The target was eukaryotic large ribosomal subunit protein uL6: MIKGVTKGFQYKMRAVYAHFPINCVINPEGTQVEIRNFLGEKYIRKVEMAEGVKISTSTKQKDELILEGNDLEAVSQSAASVQQSTTVKKKDIRKFLDGIYVSEKTTVIQED

The starting minibinder was: SIARRLLRYFRRESRRYPYSPEFYERMIRRIRREVRRVSKEDIDFGYDLVYRIRNGEGDVDQLFSRLYIFIRLLLEELAQ

Modelled complex:
Amino acid sequence: MIKGVTKGFQYKMRAVYAHFPINCVINPEGTQVEIRNFLGEKYIRKVEMAEGVKISTSTKQKDELILEGNDLEAVSQSAASVQQSTTVKKKDIRKFLDGIYVSEKTTVIQED
Amino acid sequence: SIARRLLRYFRRESRRYPYSPEFYERMIRRIRREVRRVSKEDIDFGYDLVYRIRNGEGDVDQLFSRLYIFIRLLLEELAQ
Repeated sequence: MIKGVTKGFQYKMRAVYAHFPINCVINPEGTQVEIRNFLGEKYIRKVEMAEGVKISTSTKQKDELILEGNDLEAVSQSAASVQQSTTVKKKDIRKFLDGIYVSEKTTVIQED
Repeated sequence: SIARRLLRYFRRESRRYPYSPEFYERMIRRIRREVRRVSKEDIDFGYDLVYRIRNGEGDVDQLFSRLYIFIRLLLEELAQ
């Protein structure tokens, strides 16, 4: 068996809300997330991951999403798309904090 | 800048103390003291979140997440 080392990138994102819990539904392939109930709206936001990027829900932390891939730009862009999907408000952070935000960026060493 | 230094410190230390209302209160106090242009309204908002956490008001995990995100966004804005 030949062991290889692959550099992976992992972004963690947190959904924050005051009154309307944000519901994130991820397809089986981990390539699309639906963002539901944002600010109580019935409109469903759909965000596609860039090629090679997988999104999943965290098993350790409520309201946390995990994006992983081998291309930093792709992972970063996918996270930006998720965060921007809930950025439709004025700039007063005290009043418009609800959203999904990047909380942590890490490099993950993977052996195969 | 002072705000950028505080942002780096906050990102590092919040990983060690993610569920410590005392840590976030100290951060807010430090921002008020060291960053001249921060508004009283932003400082009061941060203290209110700490107060709610200490009183167990609602979803405490969400309050910590909101507090972390609020302070980070505030420092990012002040660092510009």

Nothing here was measured: the structures are predictions, and the effect of each sequence change was inferred from the computed interface.

## Design 1

The Arg66Ser + Phe70Ile variant was expected to bind much more weakly than the starting sequence, which stayed on as the working design. On the binder's fourth helix, Arg66 had rested against target Val16, Ala18 and Leu97, and Phe70 against target Ile93 and Leu97. The variant had no reliable pose. Shrinking both side chains probably left this hydrophobic patch poorly covered.

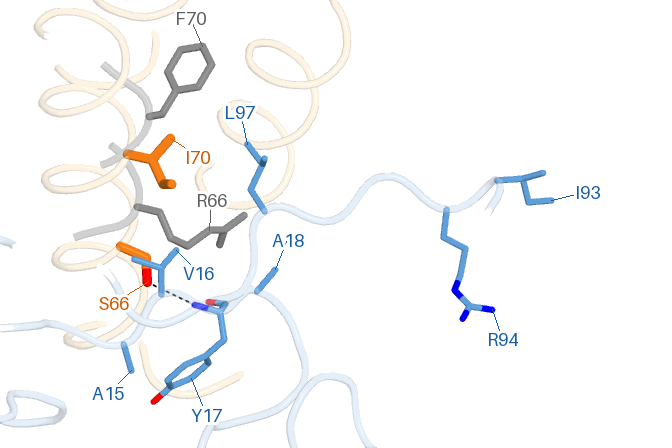
Arg66Ser + Phe70Ile near target Val16, Ala18, Ile93 and Leu97, with old side chains gray, new ones orange and target residues blue. The close-ups each come from a single predicted structure, whose polar contacts are dashed; a bond that most other predictions lack is treated as absent in the text.

## Design 2

Here's what Asp42Glu + Phe45Asp did: it lowered predicted affinity, and was dropped. Both positions sat on helix 3, facing target Arg94. Glu42 preserved the salt bridge Asp42 had made there and added packing. Asp45 gave up the ring's contact with Arg94 and paired with target Lys95 instead. The new charge pair may have been a poor trade for aromatic packing.

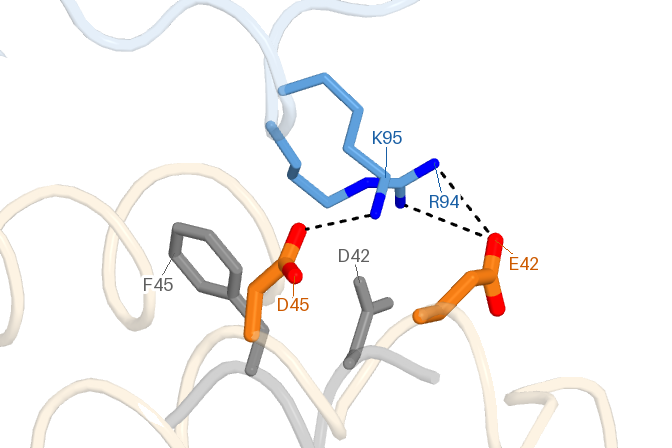
Asp42Glu + Phe45Asp beside target Arg94 and Lys95.

## Design 3

So here's the deal with Arg15Leu + Leu73Met: it bound worse in the prediction, and was not kept. Arg15, on helix 1, had formed a salt bridge with target Glu104, which the uncharged leucine only grazed. Met73, on helix 4, met target Ile93 and Tyr101 just as leucine had. The missing charge pair was the visible loss, though the more flexible methionine could also have cost something.

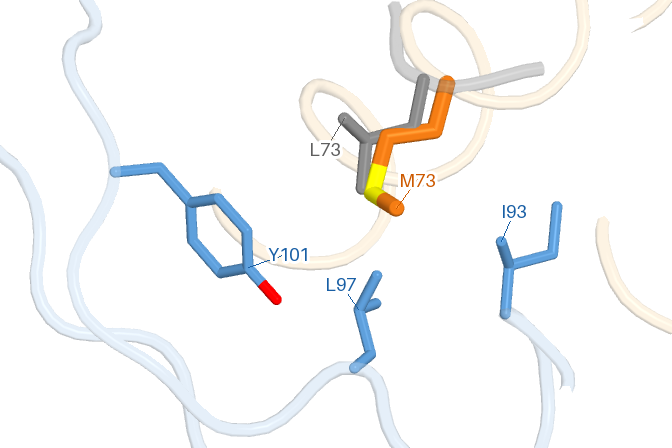
Leu73Met with target Ile93, Leu97 and Tyr101.

## Design 4

Arg15His + Gln62Tyr was predicted to be strongly unfavorable, so the working design stood. Gln62, on helix 4, had hydrogen-bonded to target Asp63 and the backbone of Ala15 and Tyr17, while lying against Val16 and Tyr17. No dependable pose emerged. A bulky tyrosine probably could not reproduce the amide's bonds, and the shorter, mostly neutral His15 was an unlikely partner for target Glu104.

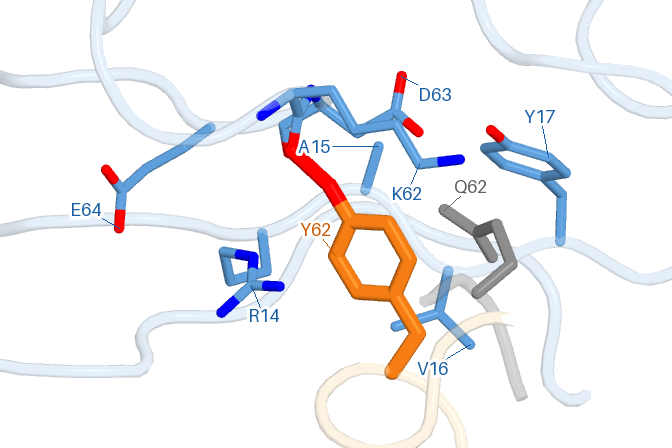
Gln62Tyr among target Ala15, Val16, Tyr17 and Asp63.

## Design 5

The computed effect of Glu41Asp + Phe45Tyr on binding was about neutral, and the working design did not change. Both original residues had leaned on target Arg94 from helix 3. Tyr45 still did, while the shorter Asp41 hardly reached it. This suggested that either ring could serve at position 45, and that close contact from position 41 was dispensable.

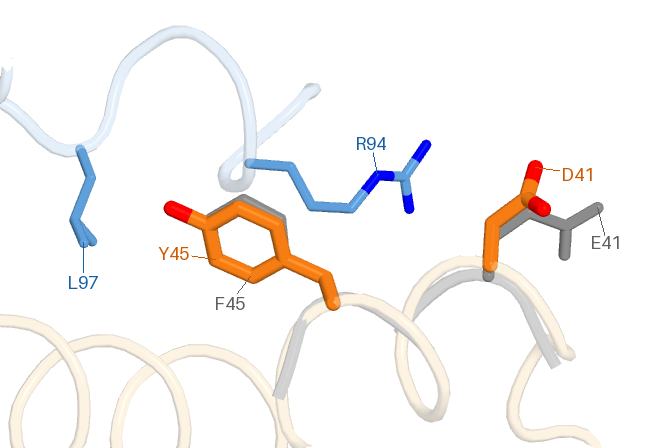
Glu41Asp + Phe45Tyr near target Arg94 and Leu97.

## Design 6

With Asp42Trp + Leu74Phe, predicted binding came out weaker than for the working design, and both were discarded. Tryptophan surrendered the salt bridge to target Arg94 and merely brushed Ile93. On helix 4, Leu74 had lightly touched that same isoleucine, whereas Phe74 made no lasting contact. The larger rings apparently gained too little packing to replace a charge pair.

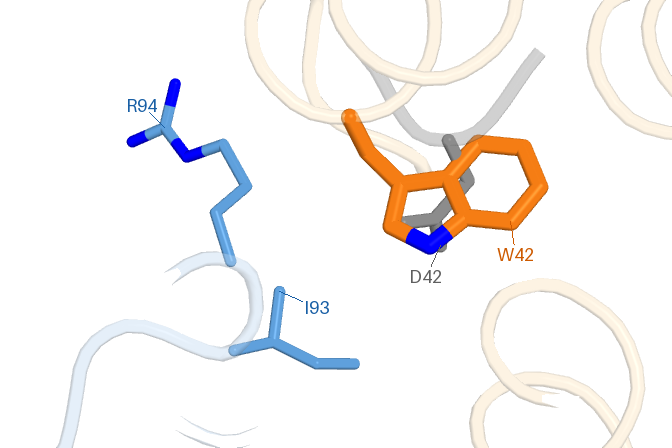
Asp42Trp beside target Ile93 and Arg94.

## Design 7

The Gln62Glu + Ser65Gly variant was expected to bind far more weakly, and was set aside. It could not be placed on the target with any certainty. Glutamate has glutamine's shape but cannot donate side-chain hydrogen bonds, and its charge might have repelled target Asp63. Glycine removed the hydroxyl that had bonded to target Arg14 and may also have loosened helix 4.

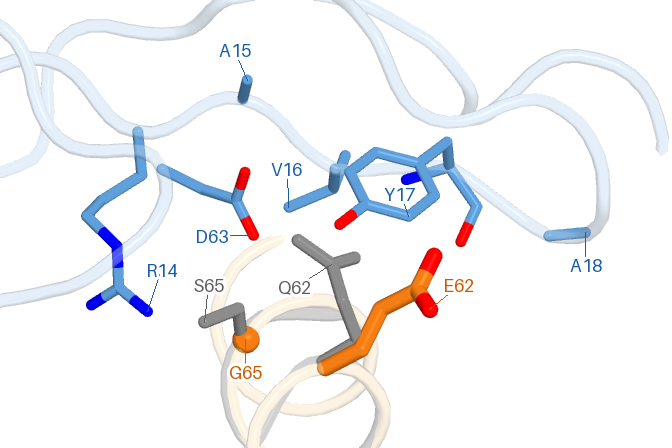
Gln62Glu + Ser65Gly laid onto the earlier design's pose, near target Arg14, Ala15, Tyr17 and Asp63.

## Design 8

Here's what Arg66Tyr + Leu73Met did: it cut predicted affinity sharply, and neither was retained. No trustworthy pose remained. Met73 had still reached target Ile93 and Tyr101 in design 3, so suspicion fell more on Tyr66. Arginine's long, flexible stem may have fitted across target Val16, Ala18 and Leu97 in a way that neither a rigid ring nor a short serine could.

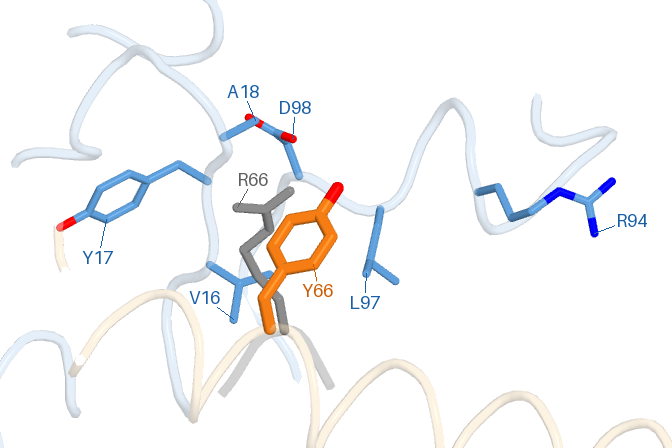
Arg66Tyr near target Val16, Ala18 and Leu97.

## Design 9

So here's the deal with Ile28Val + Arg72Gln: it bound better in the prediction, and became the working design. Position 28, on helix 2, had no consistent target contact with either side chain. On helix 4, Gln72 kept the hydrogen bond Arg72 had made to the backbone of target Val102, so that bond did not need a positive charge. The unchanged contacts did not explain the gain or say which mutation supplied it.

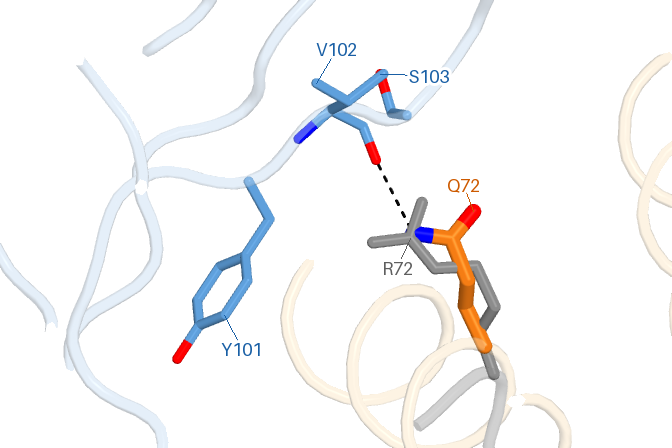
Arg72Gln alongside target Tyr101, Val102 and Ser103.

## Design 10

Asp42Trp + Gln62Glu was computed to be highly unfavorable, leaving design 9 in place. This variant had no credible pose. It removed both the acid that paired with target Arg94 and the amide that bonded to target Ala15, Tyr17 and Asp63. Trp42 had been less damaging in design 6, which hinted that Glu62 added much of the harm.

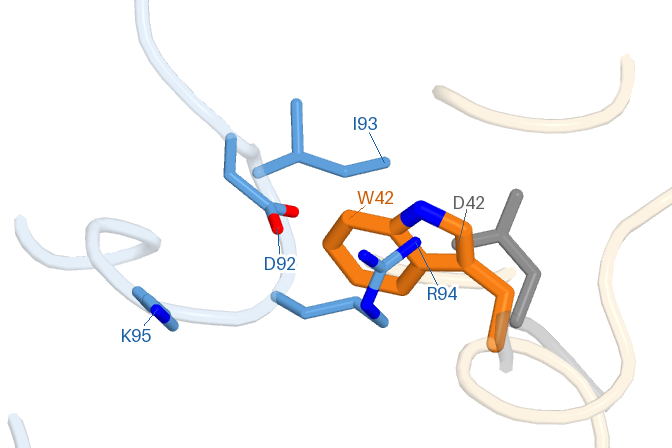
Asp42Trp laid onto the earlier design's pose, near target Ile93 and Arg94.

## Design 11

The predicted effect of Ser39Thr + Ile69Ala on binding was severely detrimental, and the pair was rejected. Ser39, in a binder loop, had only skimmed target Arg94, while Ile69 on helix 4 had sat against target Tyr101. The variant's placement was uncertain. Alanine likely left a gap beside that aromatic ring, though the threonine's share could not be separated out.

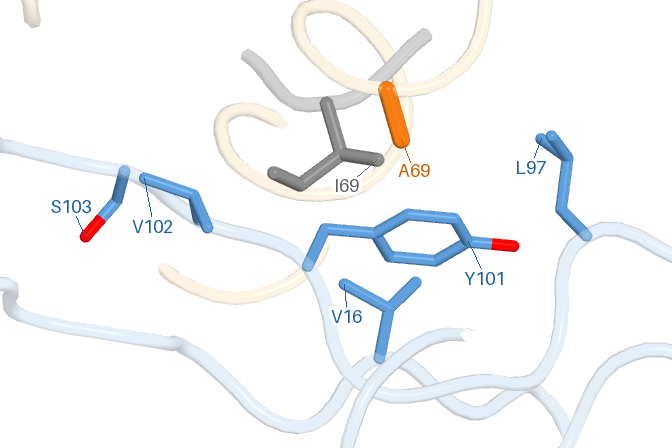
Ile69Ala near target Val16, Leu97 and Tyr101.

## Design 12

With Gln62Tyr + Ser65Asp, modelled binding came out far weaker than for the working design, which was retained. No convincing pose was found. Aspartate might have looked a natural partner for target Arg14, to which Ser65 had hydrogen-bonded, but it did not rescue a binder carrying Tyr62. Losing glutamine's bonds to the target backbone was again a plausible cause.

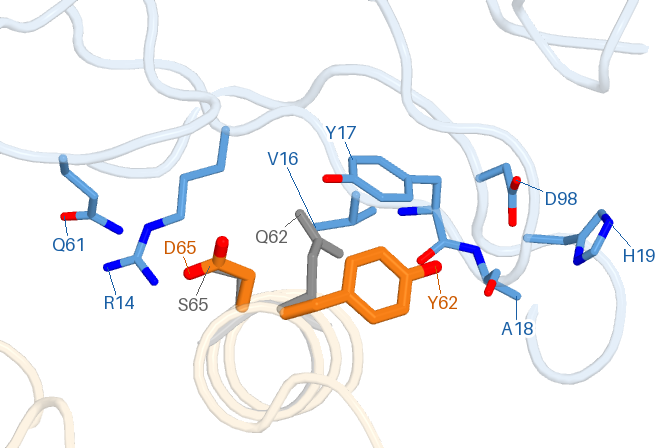
Gln62Tyr + Ser65Asp laid onto the earlier design's pose, near target Arg14, Val16 and Tyr17.

## Design 13

The Glu41Ala + Leu73Phe variant was expected to show much weaker binding, and went no further. Ala41 scarcely met target Arg94, but a similar loss had been tolerated in design 5. Leu73 had contacted target Tyr101 in the working design, whereas Phe73 lay against Ile93 instead. The ring may have been the wrong shape to settle beside the tyrosine.

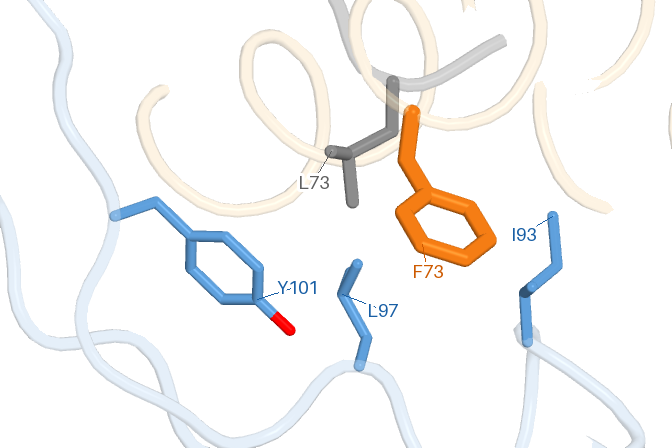
Leu73Phe with target Ile93, Leu97 and Tyr101.

## Design 14

Here's what Tyr68Phe + Glu77Gln did: it raised predicted affinity, and both mutations joined the working design. On helix 4, Phe68 kept tyrosine's packing against target Arg14 and Ser103 but lost the hydrogen bond to the Ser103 backbone. Gln77, like the glutamate before it, only brushed target Ile93. The hydroxyl seemed expendable, but the contacts offered no clear reason for the improvement, and neither mutation was tested alone.

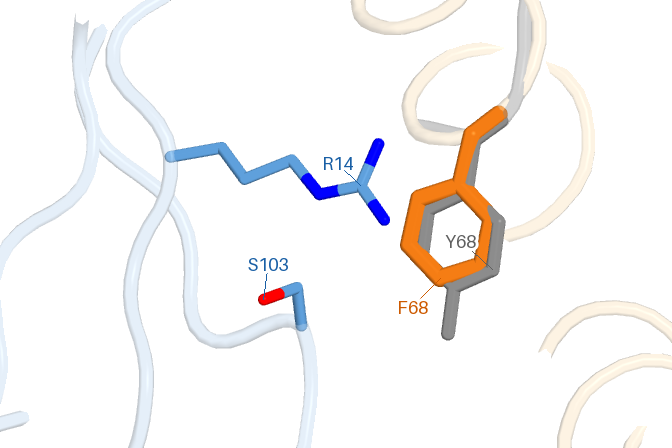
Tyr68Phe against target Arg14 and Ser103.

## Design 15

So here's the deal with Glu41Leu + Ser65Pro: it bound far worse in the prediction, so design 14 stayed. Leu41 maintained the packing on target Arg94. Pro65 touched target Arg14 but could not make serine's hydrogen bond, and the salt bridge from binder loop residue Asp59 to target Lys62 also vanished. Proline may have distorted helix 4 and shifted the preceding loop.

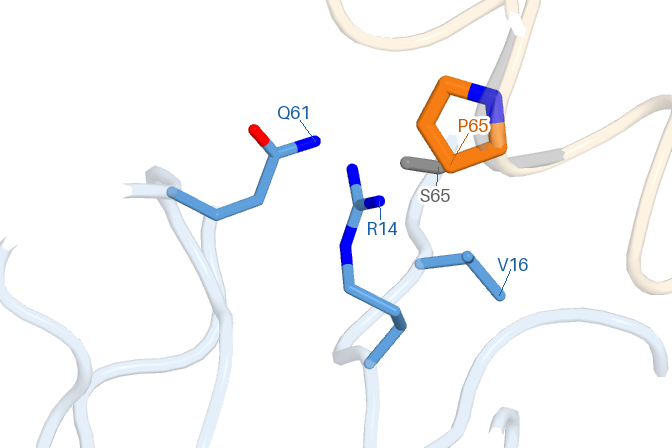
Ser65Pro near target Arg14, Val16 and Gln61.

## Design 16

Asp42Asn + Phe68Tyr was predicted to be very unfavorable, and was not adopted. The variant lacked a well-defined pose. Tyrosine had already sat against target Arg14 and Ser103 in earlier designs, making Asn42, which could not form a salt bridge with target Arg94, the likelier problem. Still, Trp42 had kept a pose without that bridge in design 6, so charge alone did not explain the size of the drop.

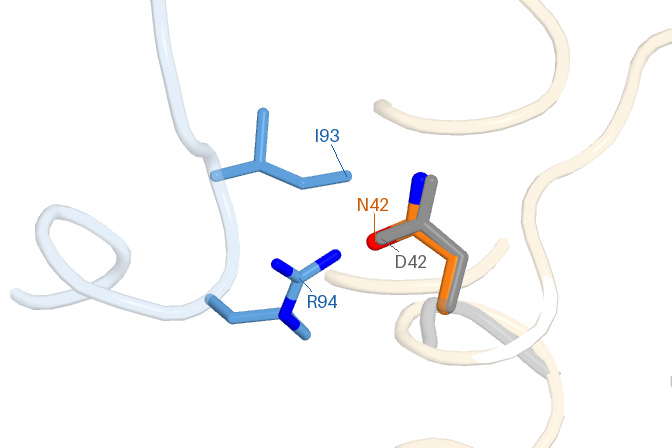
Asp42Asn laid onto the earlier design's pose, beside target Ile93 and Arg94.

## Design 17

The computed effect of Tyr19Arg + Ile69Lys on binding was heavily detrimental, and the working design was unchanged. Tyr19, in a binder loop, had made only glancing contact with target Gln61, while Ile69 had nestled against target Val16 and Tyr101. No secure pose survived. Putting a charge between those hydrophobic side chains was probably costly, and together with Ala69 this suggested a need for nonpolar bulk.

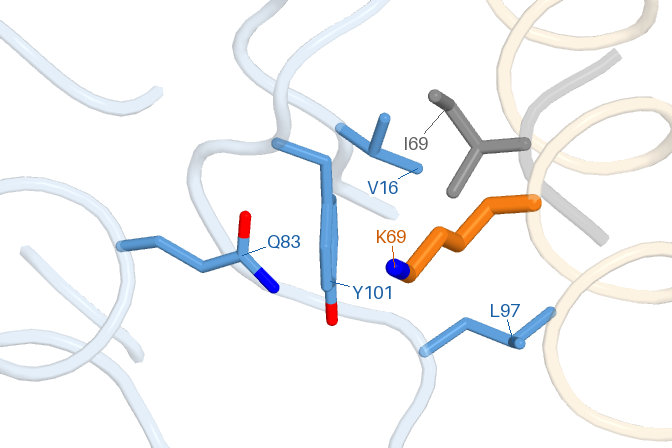
Ile69Lys near target Val16, Leu97 and Tyr101.

## Design 18

With Asp42Tyr + Leu73Trp, predicted binding came out much weaker than for the working design, and both were dropped. Tyr42 exchanged the salt bridge with target Arg94 for packing on Ile93. Trp73 kept contact with target Ile93 and reached Lys90, but lost Tyr101. Binder Arg15 also lost its salt bridge to target Glu104, suggesting that the bulky rings had nudged the binder out of position.

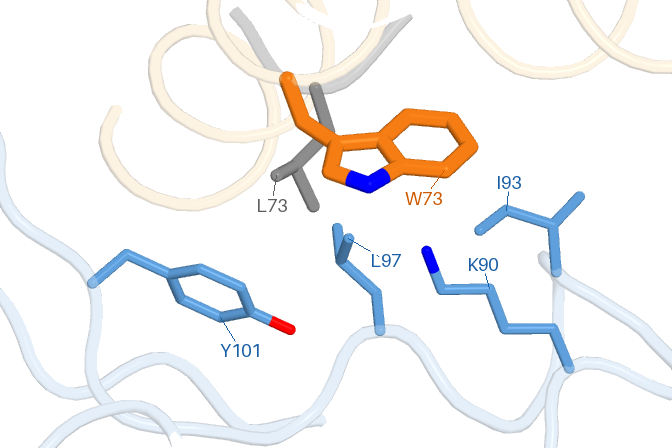
Leu73Trp among target Lys90, Ile93, Leu97 and Tyr101.

## What the predictions favor

The best overall was design 14, carrying Ile28Val + Tyr68Phe + Arg72Gln + Glu77Gln. It had a confidently modelled interface and was predicted to bind far better than the starting sequence.

Its sequence was: SIARRLLRYFRRESRRYPYSPEFYERMVRRIRREVRRVSKEDIDFGYDLVYRIRNGEGDVDQLFSRLFIFIQLLLEQLAQ

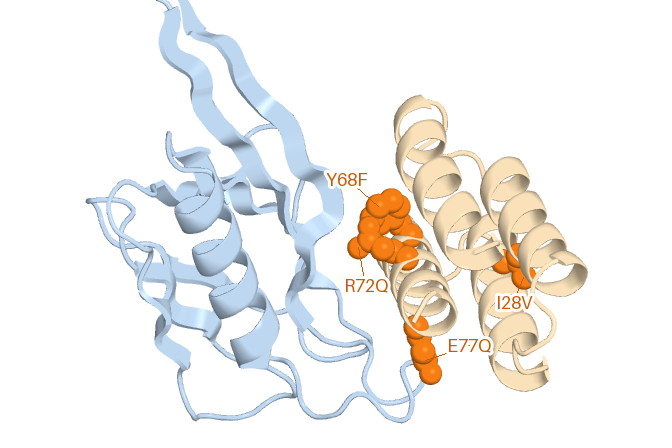
The final complex, with the target pale blue, the binder pale orange and the side chains that differ from the start as orange spheres.

Mutations always came in pairs, so the preferences at individual positions are inferences. Helix 4 carried most of the interface. The predictions favored covering target Val16, Ala18, Ile93, Leu97 and Tyr101 with the long stem of Arg66 and the nonpolar Ile69, Phe70, Leu73 and Leu74, with Phe68 against target Arg14 and Ser103. Fit seemed to matter more than size, since smaller residues at 66, 69 and 70 and rings at 66, 73 and 74 all appeared in poorer designs.

The favored hydrogen bonds came from neutral polar side chains: Gln62 to target Asp63 and the Ala15 and Tyr17 backbone, Ser65 to target Arg14, and Gln72 to the target Val102 backbone. Around them, the predictions favored complementary charges, pairing binder Arg15 with target Glu104, Asp42 with target Arg94, and Asp59 with target Lys62. Phenylalanine or tyrosine at binder position 45 also suited target Arg94, while position 41 tolerated a shorter acid.

The changes to avoid, on these predictions, were replacing Gln62, putting glycine or proline at 65, placing a charge at 69, and removing the charge at 15 or 42. Both predicted gains came from modest substitutions that left this network largely intact.